# Reviewing a minibinder against 6-carboxy-5,6,7,8-tetrahydropterin synthase

Target, 6-carboxy-5,6,7,8-tetrahydropterin synthase: MSIRIMRRFTFCAGHRLVGHEGKCQNLHGHNYVLEVYVTGEEQDAIGRILDFKQLKTRCKNWIDENWDHTFVLWEKDQNGLDAIRSSEPHRIYELESNPTAENMAKHFLEKICPSILGDSGATAYKVRLWESEETYAEVELD

Starting binder, 75 residues: DAEVARTEATVEKHLANPGPLLPFVTMLMLFQMQRSPPGSEAYERHKRHFERLFAKQRESQGETESYRSIAELAR

Folding the sequences together gives this model.
């Protein structure tokens, strides 16, 4: 039997996408909602697979350090990177692919969650990233 | 201090010559305002920068999706 829990996080960020033939879209900002779905097979002494406080702290610390009030840009978007670097102070998170909600969610689930939760005995198996009240991207491990 | 002066120079440059980078600078000032303690000198300075840039963005580029998204962040 597996037990599942979910925690919701919020942050805001700016991003832009590089389109076909290198054509860039204009900068957009979103109030993101990130839902992290975690599973585990062993419970601690008081019956939890991961303390909600630990899930909160681990994920929130990473989000606050890396994505909140930050520009998320594709690492190859040189014009976008140069634009923001000309202004100070600034914060940039360089993503390995176009920073769509799909790719941001994929990155968080596949790269970030193992590093921030990997020693907890719990596993993140799904992420849902809302970029508005109406639109989300969802990534789930098979 | 030097950081305050550099920020002011950047803001004035983009107010005088609005271009494709204006939304970036507008959002940067909003982020700096929002990360500053409410009521601090830094908060009020970045708020003034944001308000001027945001108005210039609307005036020079219109109420685009970019503009509306920044408005949502500011709400």
């Amino acid at each position: 039997m597996s037990i599942r829990i979910m925690r919701r996080f919020t942050f805001c960020a700016g991003h832009r996408l590089v389109g076909h033939e290198g054509k860039c879209q204009n900068l957009h900002g979103h109030n993101y909602v990130l839902e992290v779905y975690v599973t585990g097979e062993e419970q601690d002494a008081i019956g939890r697979i991961l303390d909600f406080k630990q899930l909160k702290t681990r994920c929130k610390n990473w989000i606050d350090e890396n994505w909140d009030h930050t520009f998320v840009l594709w690492e190859k978007d040189q014009n976008g990177l140069d634009a923001i670097r000309s202004s100070e102070p600034h914060r940039i998170y360089e993503l390995e692919s176009n920073p769509t909600a799909e790719n941001m969610a994929k990155h968080f689930l596949e790269k970030i969650c193992p590093s921030i939760l990997g020693d907890s005995g719990a596993t993140a198996y799904k992420v849902r990233l809302w970029e508005s009240e109406e639109t989300y991207a969802e990534v789930e491990l098979d | 201090d030097a950081e305050v002066a550099r920020t002011e120079a950047t803001v004035e440059k983009h107010l005088a010559n609005p271009g494709p980078l204006l939304p970036f600078v507008t959002m940067l000032m909003l982020f700096q305002m929002q990360r500053s303690p409410p009521g601090s000198e830094a908060y009020e300075r970045h708020k003034r920068h944001f308000e001027r840039l945001f108005a210039k963005q609307r005036e020079s580029q219109g109420e685009t999706e970019s503009y509306r998204s920044i408005a949502e962040l500011a709400r």

Binder helix 2 lay across a hydrophobic patch formed by target L27, F71, A83 and I84 and bordered by target R16, H69, S87 and R91. Helix 4 met the target stretch from L27 to H30. All structures were computed, as was every judgment that a swap strengthened, weakened or preserved binding; nothing was measured.

## Mutant 1: R35->K and L73->Y

Binder R35 lay against target H69 and the like-charged R91, while binder L73 touched target G29 and H30. The predicted interaction suffered greatly with these swaps. No reliable binding arrangement emerged, so contacts could not explain the loss, and the starting design stood.

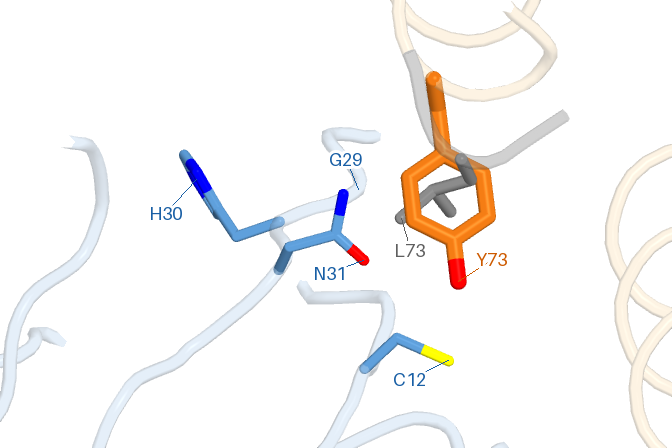
L73->Y near target C12, G29, H30 and N31, with the old side chain gray, the new one orange and target residues blue. Only one of the repeated predictions is pictured each time, with dashes for its possible hydrogen bonds; some don't hold up in repeat predictions, and the text doesn't count them.

## Mutant 2: L21->E

Binder L21, in helix 2, rested on target A83. The swap was a predicted gain for binding and was carried forward. Glutamate still touched A83, so the contacts offered no clear explanation, though a charged side chain may suit this edge of the patch.

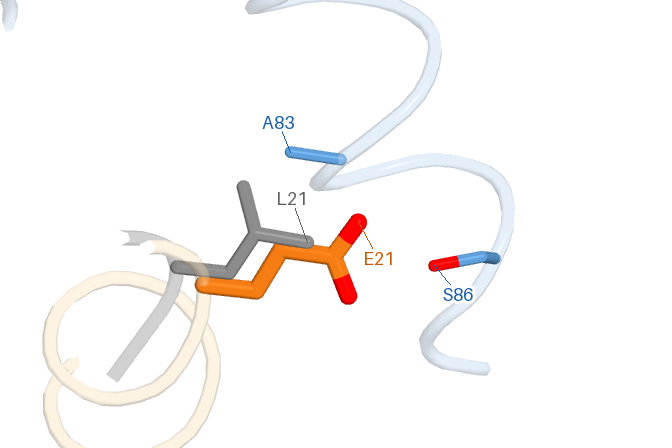
L21->E beside target A83 and S86.

## Mutant 3: E21->Q and M27->A

Binder E21 touched target A83, and M27 reached target G14, L27 and F71. Computed binding showed a loss relative to the best design so far. Q21 kept its contact, but A27 reached only F71. Lost hydrophobic coverage was a plausible cause, although removing the charge at 21 may also have mattered.

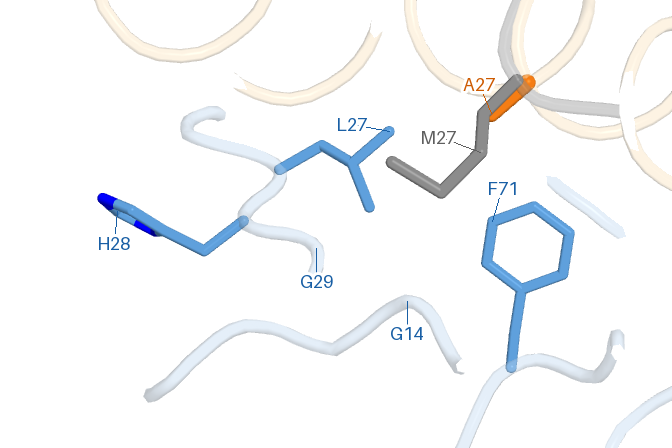
M27->A among target G14, L27 and F71.

## Mutant 4: P20->V and Q34->E

Binder P20, in a loop, had no lasting target contact, while Q34 touched and hydrogen-bonded to target H69. The mutant roughly kept its predicted affinity and was not adopted. V20 made no lasting contact either, and E34 retained the hydrogen bond, which probably explained the tolerance.

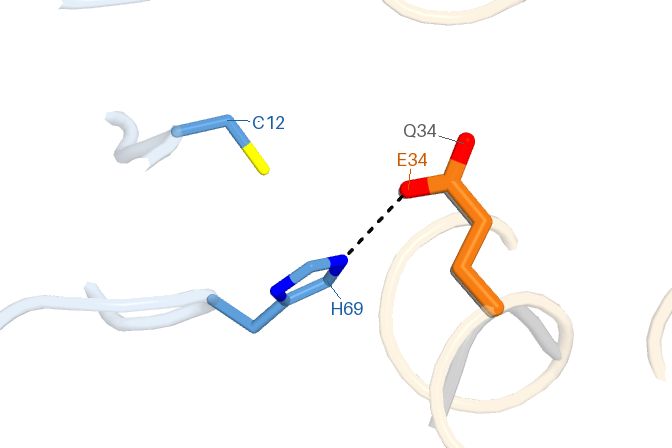
Q34->E near target C12 and H69.

## Mutant 5: Q61->L

The binder was changed at Q61, a helix 3 residue with no persistent target contact. No net effect on modelled binding followed, and the swap was left behind. Leucine likewise stayed out of the interface.

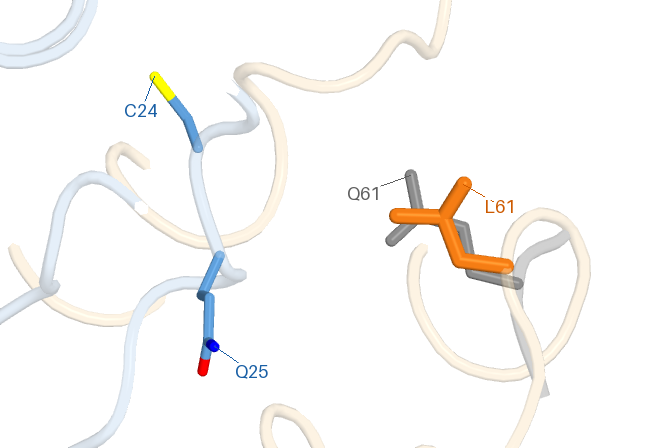
Q61->L with target C24 and Q25.

## Mutant 6: L22->A and R35->Q

Binder L22 made no lasting target contact, and R35 sat against target H69 and R91. The predicted interaction benefited, and both swaps were kept. A22 stayed off the target, while Q35 still touched H69 and hydrogen-bonded to R91. Binder F24 gained target F71 and L73, though binder L28 and Q32 lost contacts with target S87 and P89, respectively. Relief of charge repulsion may have helped, but neither swap was tested alone.

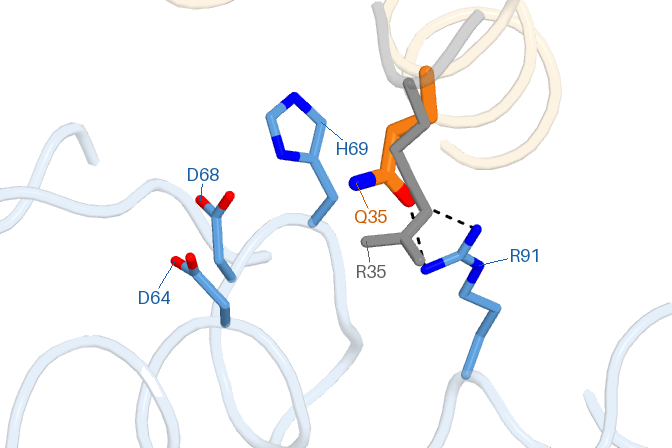
R35->Q near target H69 and R91.

## Mutant 7: E21->L and F24->A

Binder E21 now formed a salt bridge with target R16 besides touching A83. Binder F24 nestled among target R16, L27, F71, L73, G80, A83 and I84. The pair was a large predicted loss for binding. L21 lacked the salt bridge, and A24 only grazed L27, F71 and I84. Emptying the hydrophobic pocket and removing the charge pair probably both contributed.

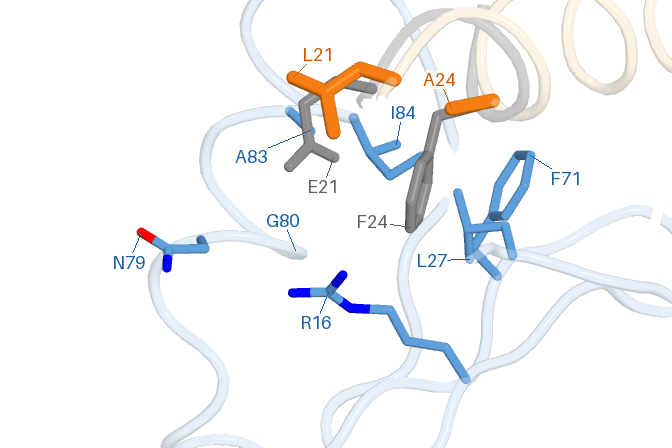
F24->A and E21->L with target R16, L27, F71, A83 and I84.

## Mutant 8: L28->K and E72->P

Binder L28 touched target F71 and E88, and E72, in helix 4, brushed target N31. Computed binding fell far below that of the best design so far. K28 nevertheless hydrogen-bonded to target S87 and the I84 backbone, and the P72 backbone bonded to N31. Binder F24 lost target L73 and G80. Placing a charge against F71, or straining a helix with proline, may have outweighed the new bonds.

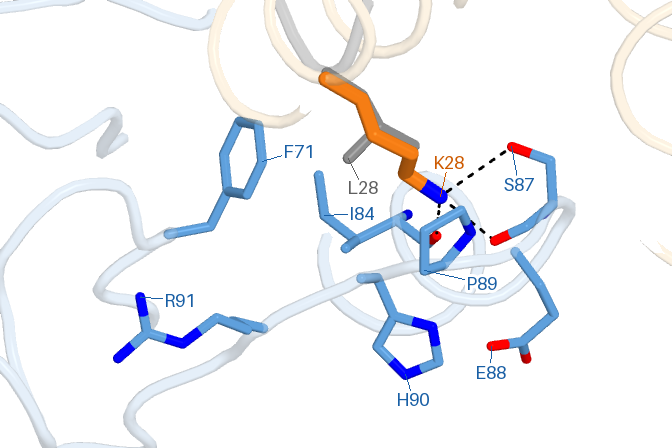
L28->K among target F71, I84, S87 and H90.

## Mutant 9: L28->N and Q35->R

Binder L28 lay against target F71 and E88, while Q35 touched target H69 and hydrogen-bonded to R91. The mutant gained predicted affinity and became the best design so far. N28 touched target F71 and H90 and hydrogen-bonded to S87 and the P89 backbone. Helix 1 also engaged, with binder T7 and T10 bonding to the backbone of target E88 and S86. Since R35 restored the like-charge pairing with R91, the small, neutral amide at 28 seemed the likelier source of the gain, though it was not isolated.

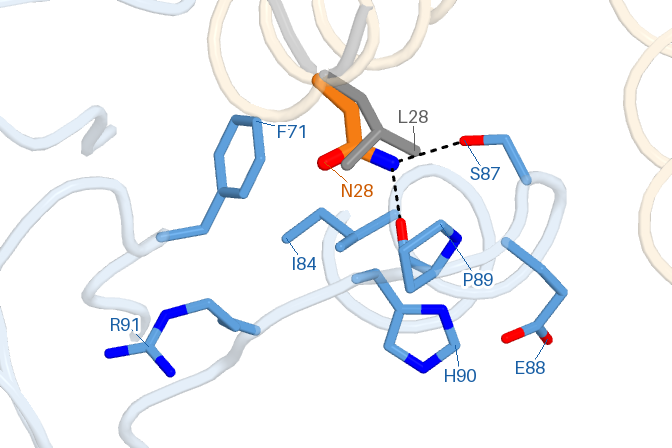
L28->N among target F71, S87, P89 and H90.

## Mutant 10: N28->L and Q34->L

Leucine replaced two binder amides: N28, hydrogen-bonded to target S87 and P89, and Q34, bonded to target H69. Severe impairment of modelled binding followed. L28 still touched target F71 and H90, and L34 touched H69, but those hydrogen bonds vanished. This polar rim apparently needed more than nonpolar contact, although each swap's share was unclear.

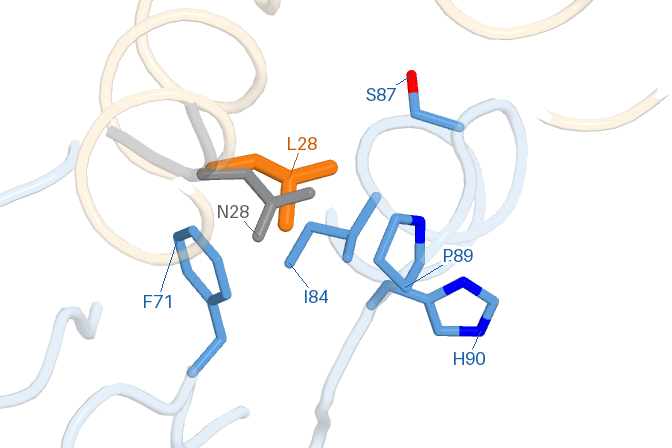
N28->L beside target F71, S87, P89 and H90.

## Mutant 11: F31->H

Binder F31 lay against target A13, H69, T70 and F71. The predicted interaction suffered with histidine. H31 kept those neighbors and added a hydrogen bond to the H69 backbone, while binder F24 lost target F71 and L73. The bond probably did not repay the cost of burying a more polar ring.

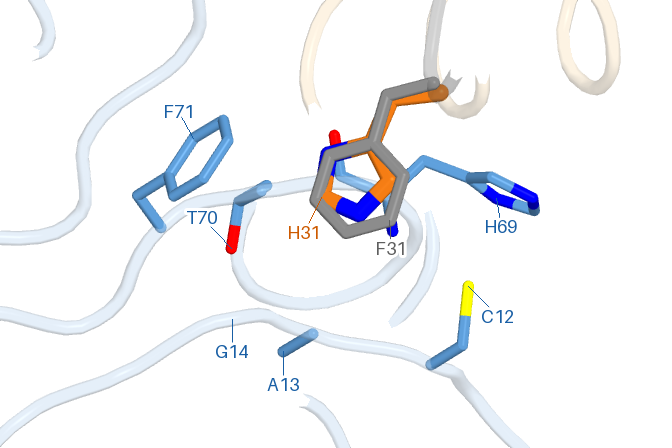
F31->H against target A13, H69, T70 and F71.

## Mutant 12: M27->E

Binder M27 stretched across target G14, L27, G29 and F71. The swap was a large predicted loss for binding. The mutant could not be placed reliably on the target, plausibly because these glycines and nonpolar side chains offered a buried carboxylate no countercharge.

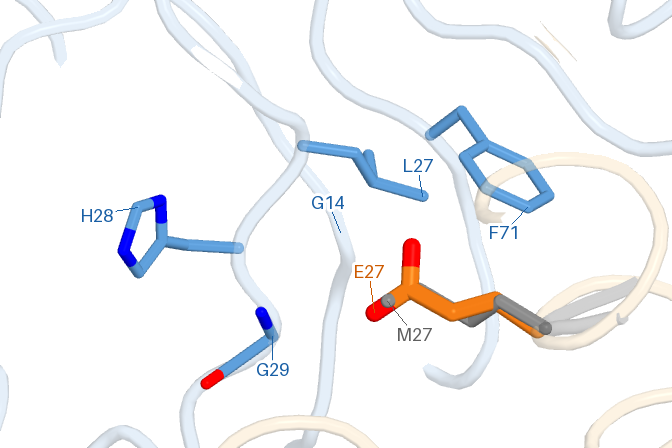
M27->E, overlaid on the earlier design's pose, with target G14, L27, G29 and F71.

## Mutant 13: M27->D

Aspartate replaced the same methionine over target G14, L27, G29 and F71. Computed binding was far weaker than for the best design so far, again without a dependable complex. Both acids, and less directly the earlier alanine, suggested that this position needed nonpolar reach.

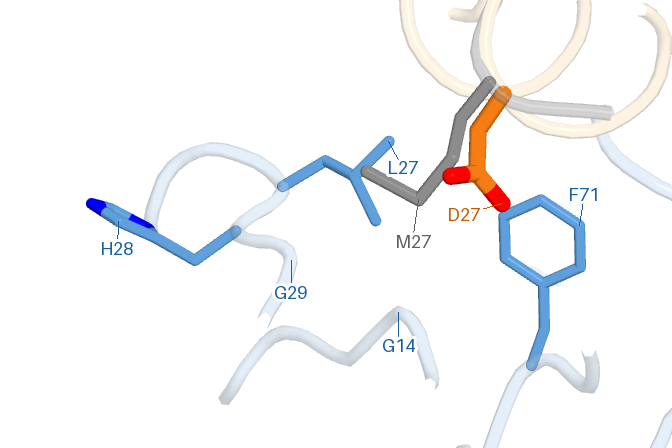
M27->D, overlaid on the earlier design's pose, with target G14, L27, G29 and F71.

## Mutant 14: L73->F

Binder L73 rested on target G29 and H30. The mutant kept about the same predicted affinity and was not adopted. The ring also reached target C12, A13 and N31, while binder F24 lost target L73. Broader coverage here apparently brought no net benefit.

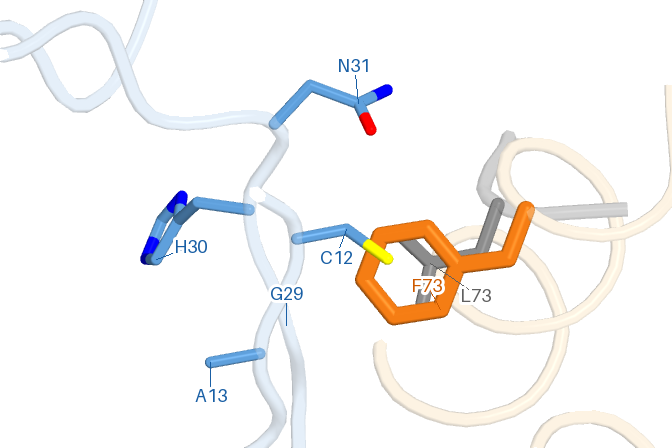
L73->F with target C12, A13, G29, H30 and N31.

## Mutant 15: E65->H and E72->N

Helix 4 was changed at E65, which touched target H28, and E72, which grazed target N31. Modelled binding showed no net change, and neither swap was kept. H65 added target K23 and N72 remained marginal, suggesting that neither acid was essential.

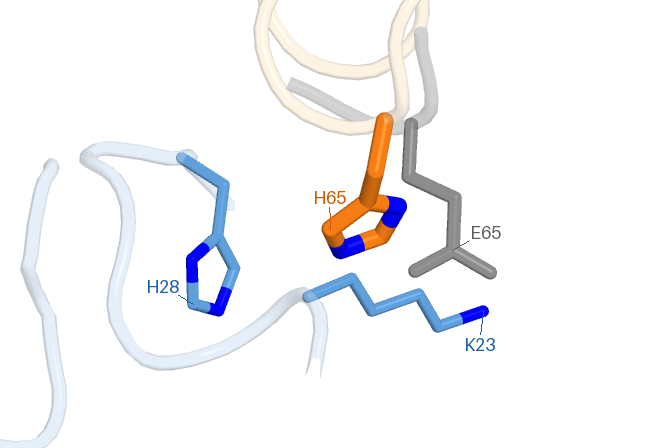
E65->H beside target K23 and H28.

## Mutant 16: F24->L and E65->Q

Binder F24 filled the pocket around target L27, F71 and I84, and E65 touched target H28. The predicted interaction was essentially unaffected, and the pair was set aside. L24 lost target R16 and L73 but held the rest of the pocket, while Q65 only brushed H28. Hydrophobic bulk at 24 seemed to matter more than aromaticity.

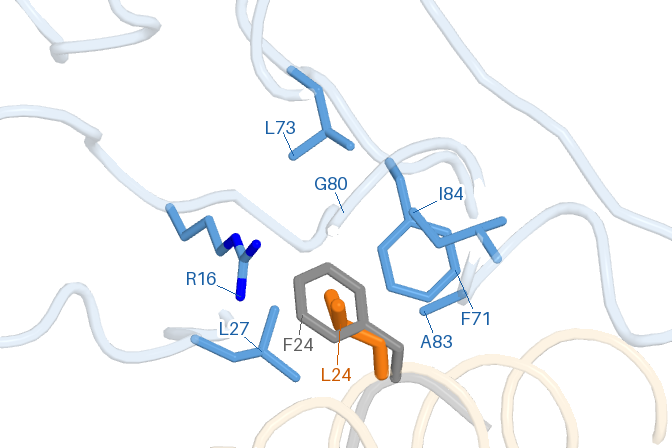
F24->L among target R16, L27, F71, L73 and I84.

## Mutant 17: L73->V

Valine replaced binder L73 over target G29 and H30. The swap was predicted to be binding-neutral and was not kept. V73 held both contacts and added target C12, and the binder E72 backbone bonded to target N31. The position appeared to tolerate nonpolar side chains of different sizes.

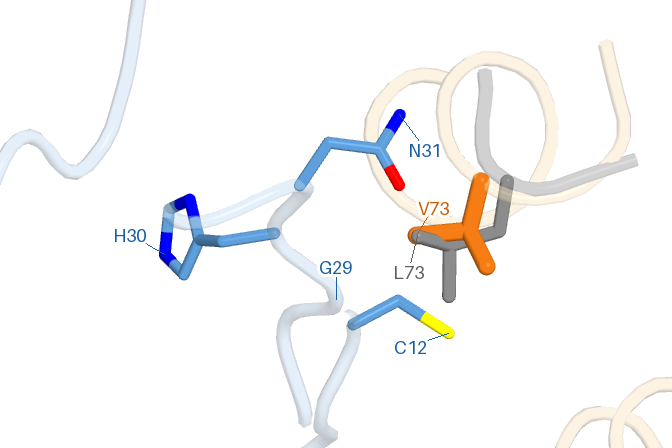
L73->V near target C12, G29, H30 and N31.

## The best design and what the target favored

Mutant 9 was the best overall, with predicted binding far better than at the start. It carried L21->E, L22->A and L28->N, with position 35 back at arginine.

Final binder: DAEVARTEATVEKHLANPGPEAPFVTMNMLFQMQRSPPGSEAYERHKRHFERLFAKQRESQGETESYRSIAELAR

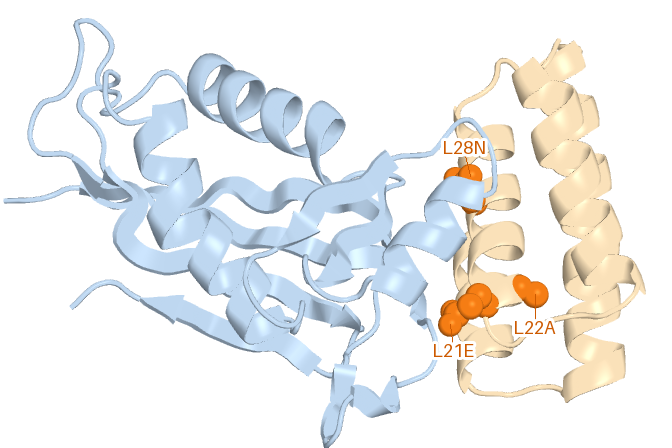
The final complex, with the target pale blue, the binder pale orange and side chains that differ from the start as orange spheres.

The predictions favored a hydrophobic center on binder helix 2, gathered around target F71: phenylalanine or leucine at 24, methionine at 27 and phenylalanine at 31. Around it they favored polar partners: glutamate at 21 near target R16, asparagine at 28 for target S87 and the P89 backbone, and a hydrogen-bonding side chain at 34 for target H69. Helix 4 was more permissive, accepting leucine, valine or phenylalanine at 73 and other polar residues at 65.

The clearest things to avoid in the binder were an acid at 27 and histidine at 31. Alanine at 24 or 27, lysine at 28 or 35, leucine at 34, proline at 72 and tyrosine at 73 also accompanied predicted losses, but only in paired swaps, so their individual costs remained uncertain.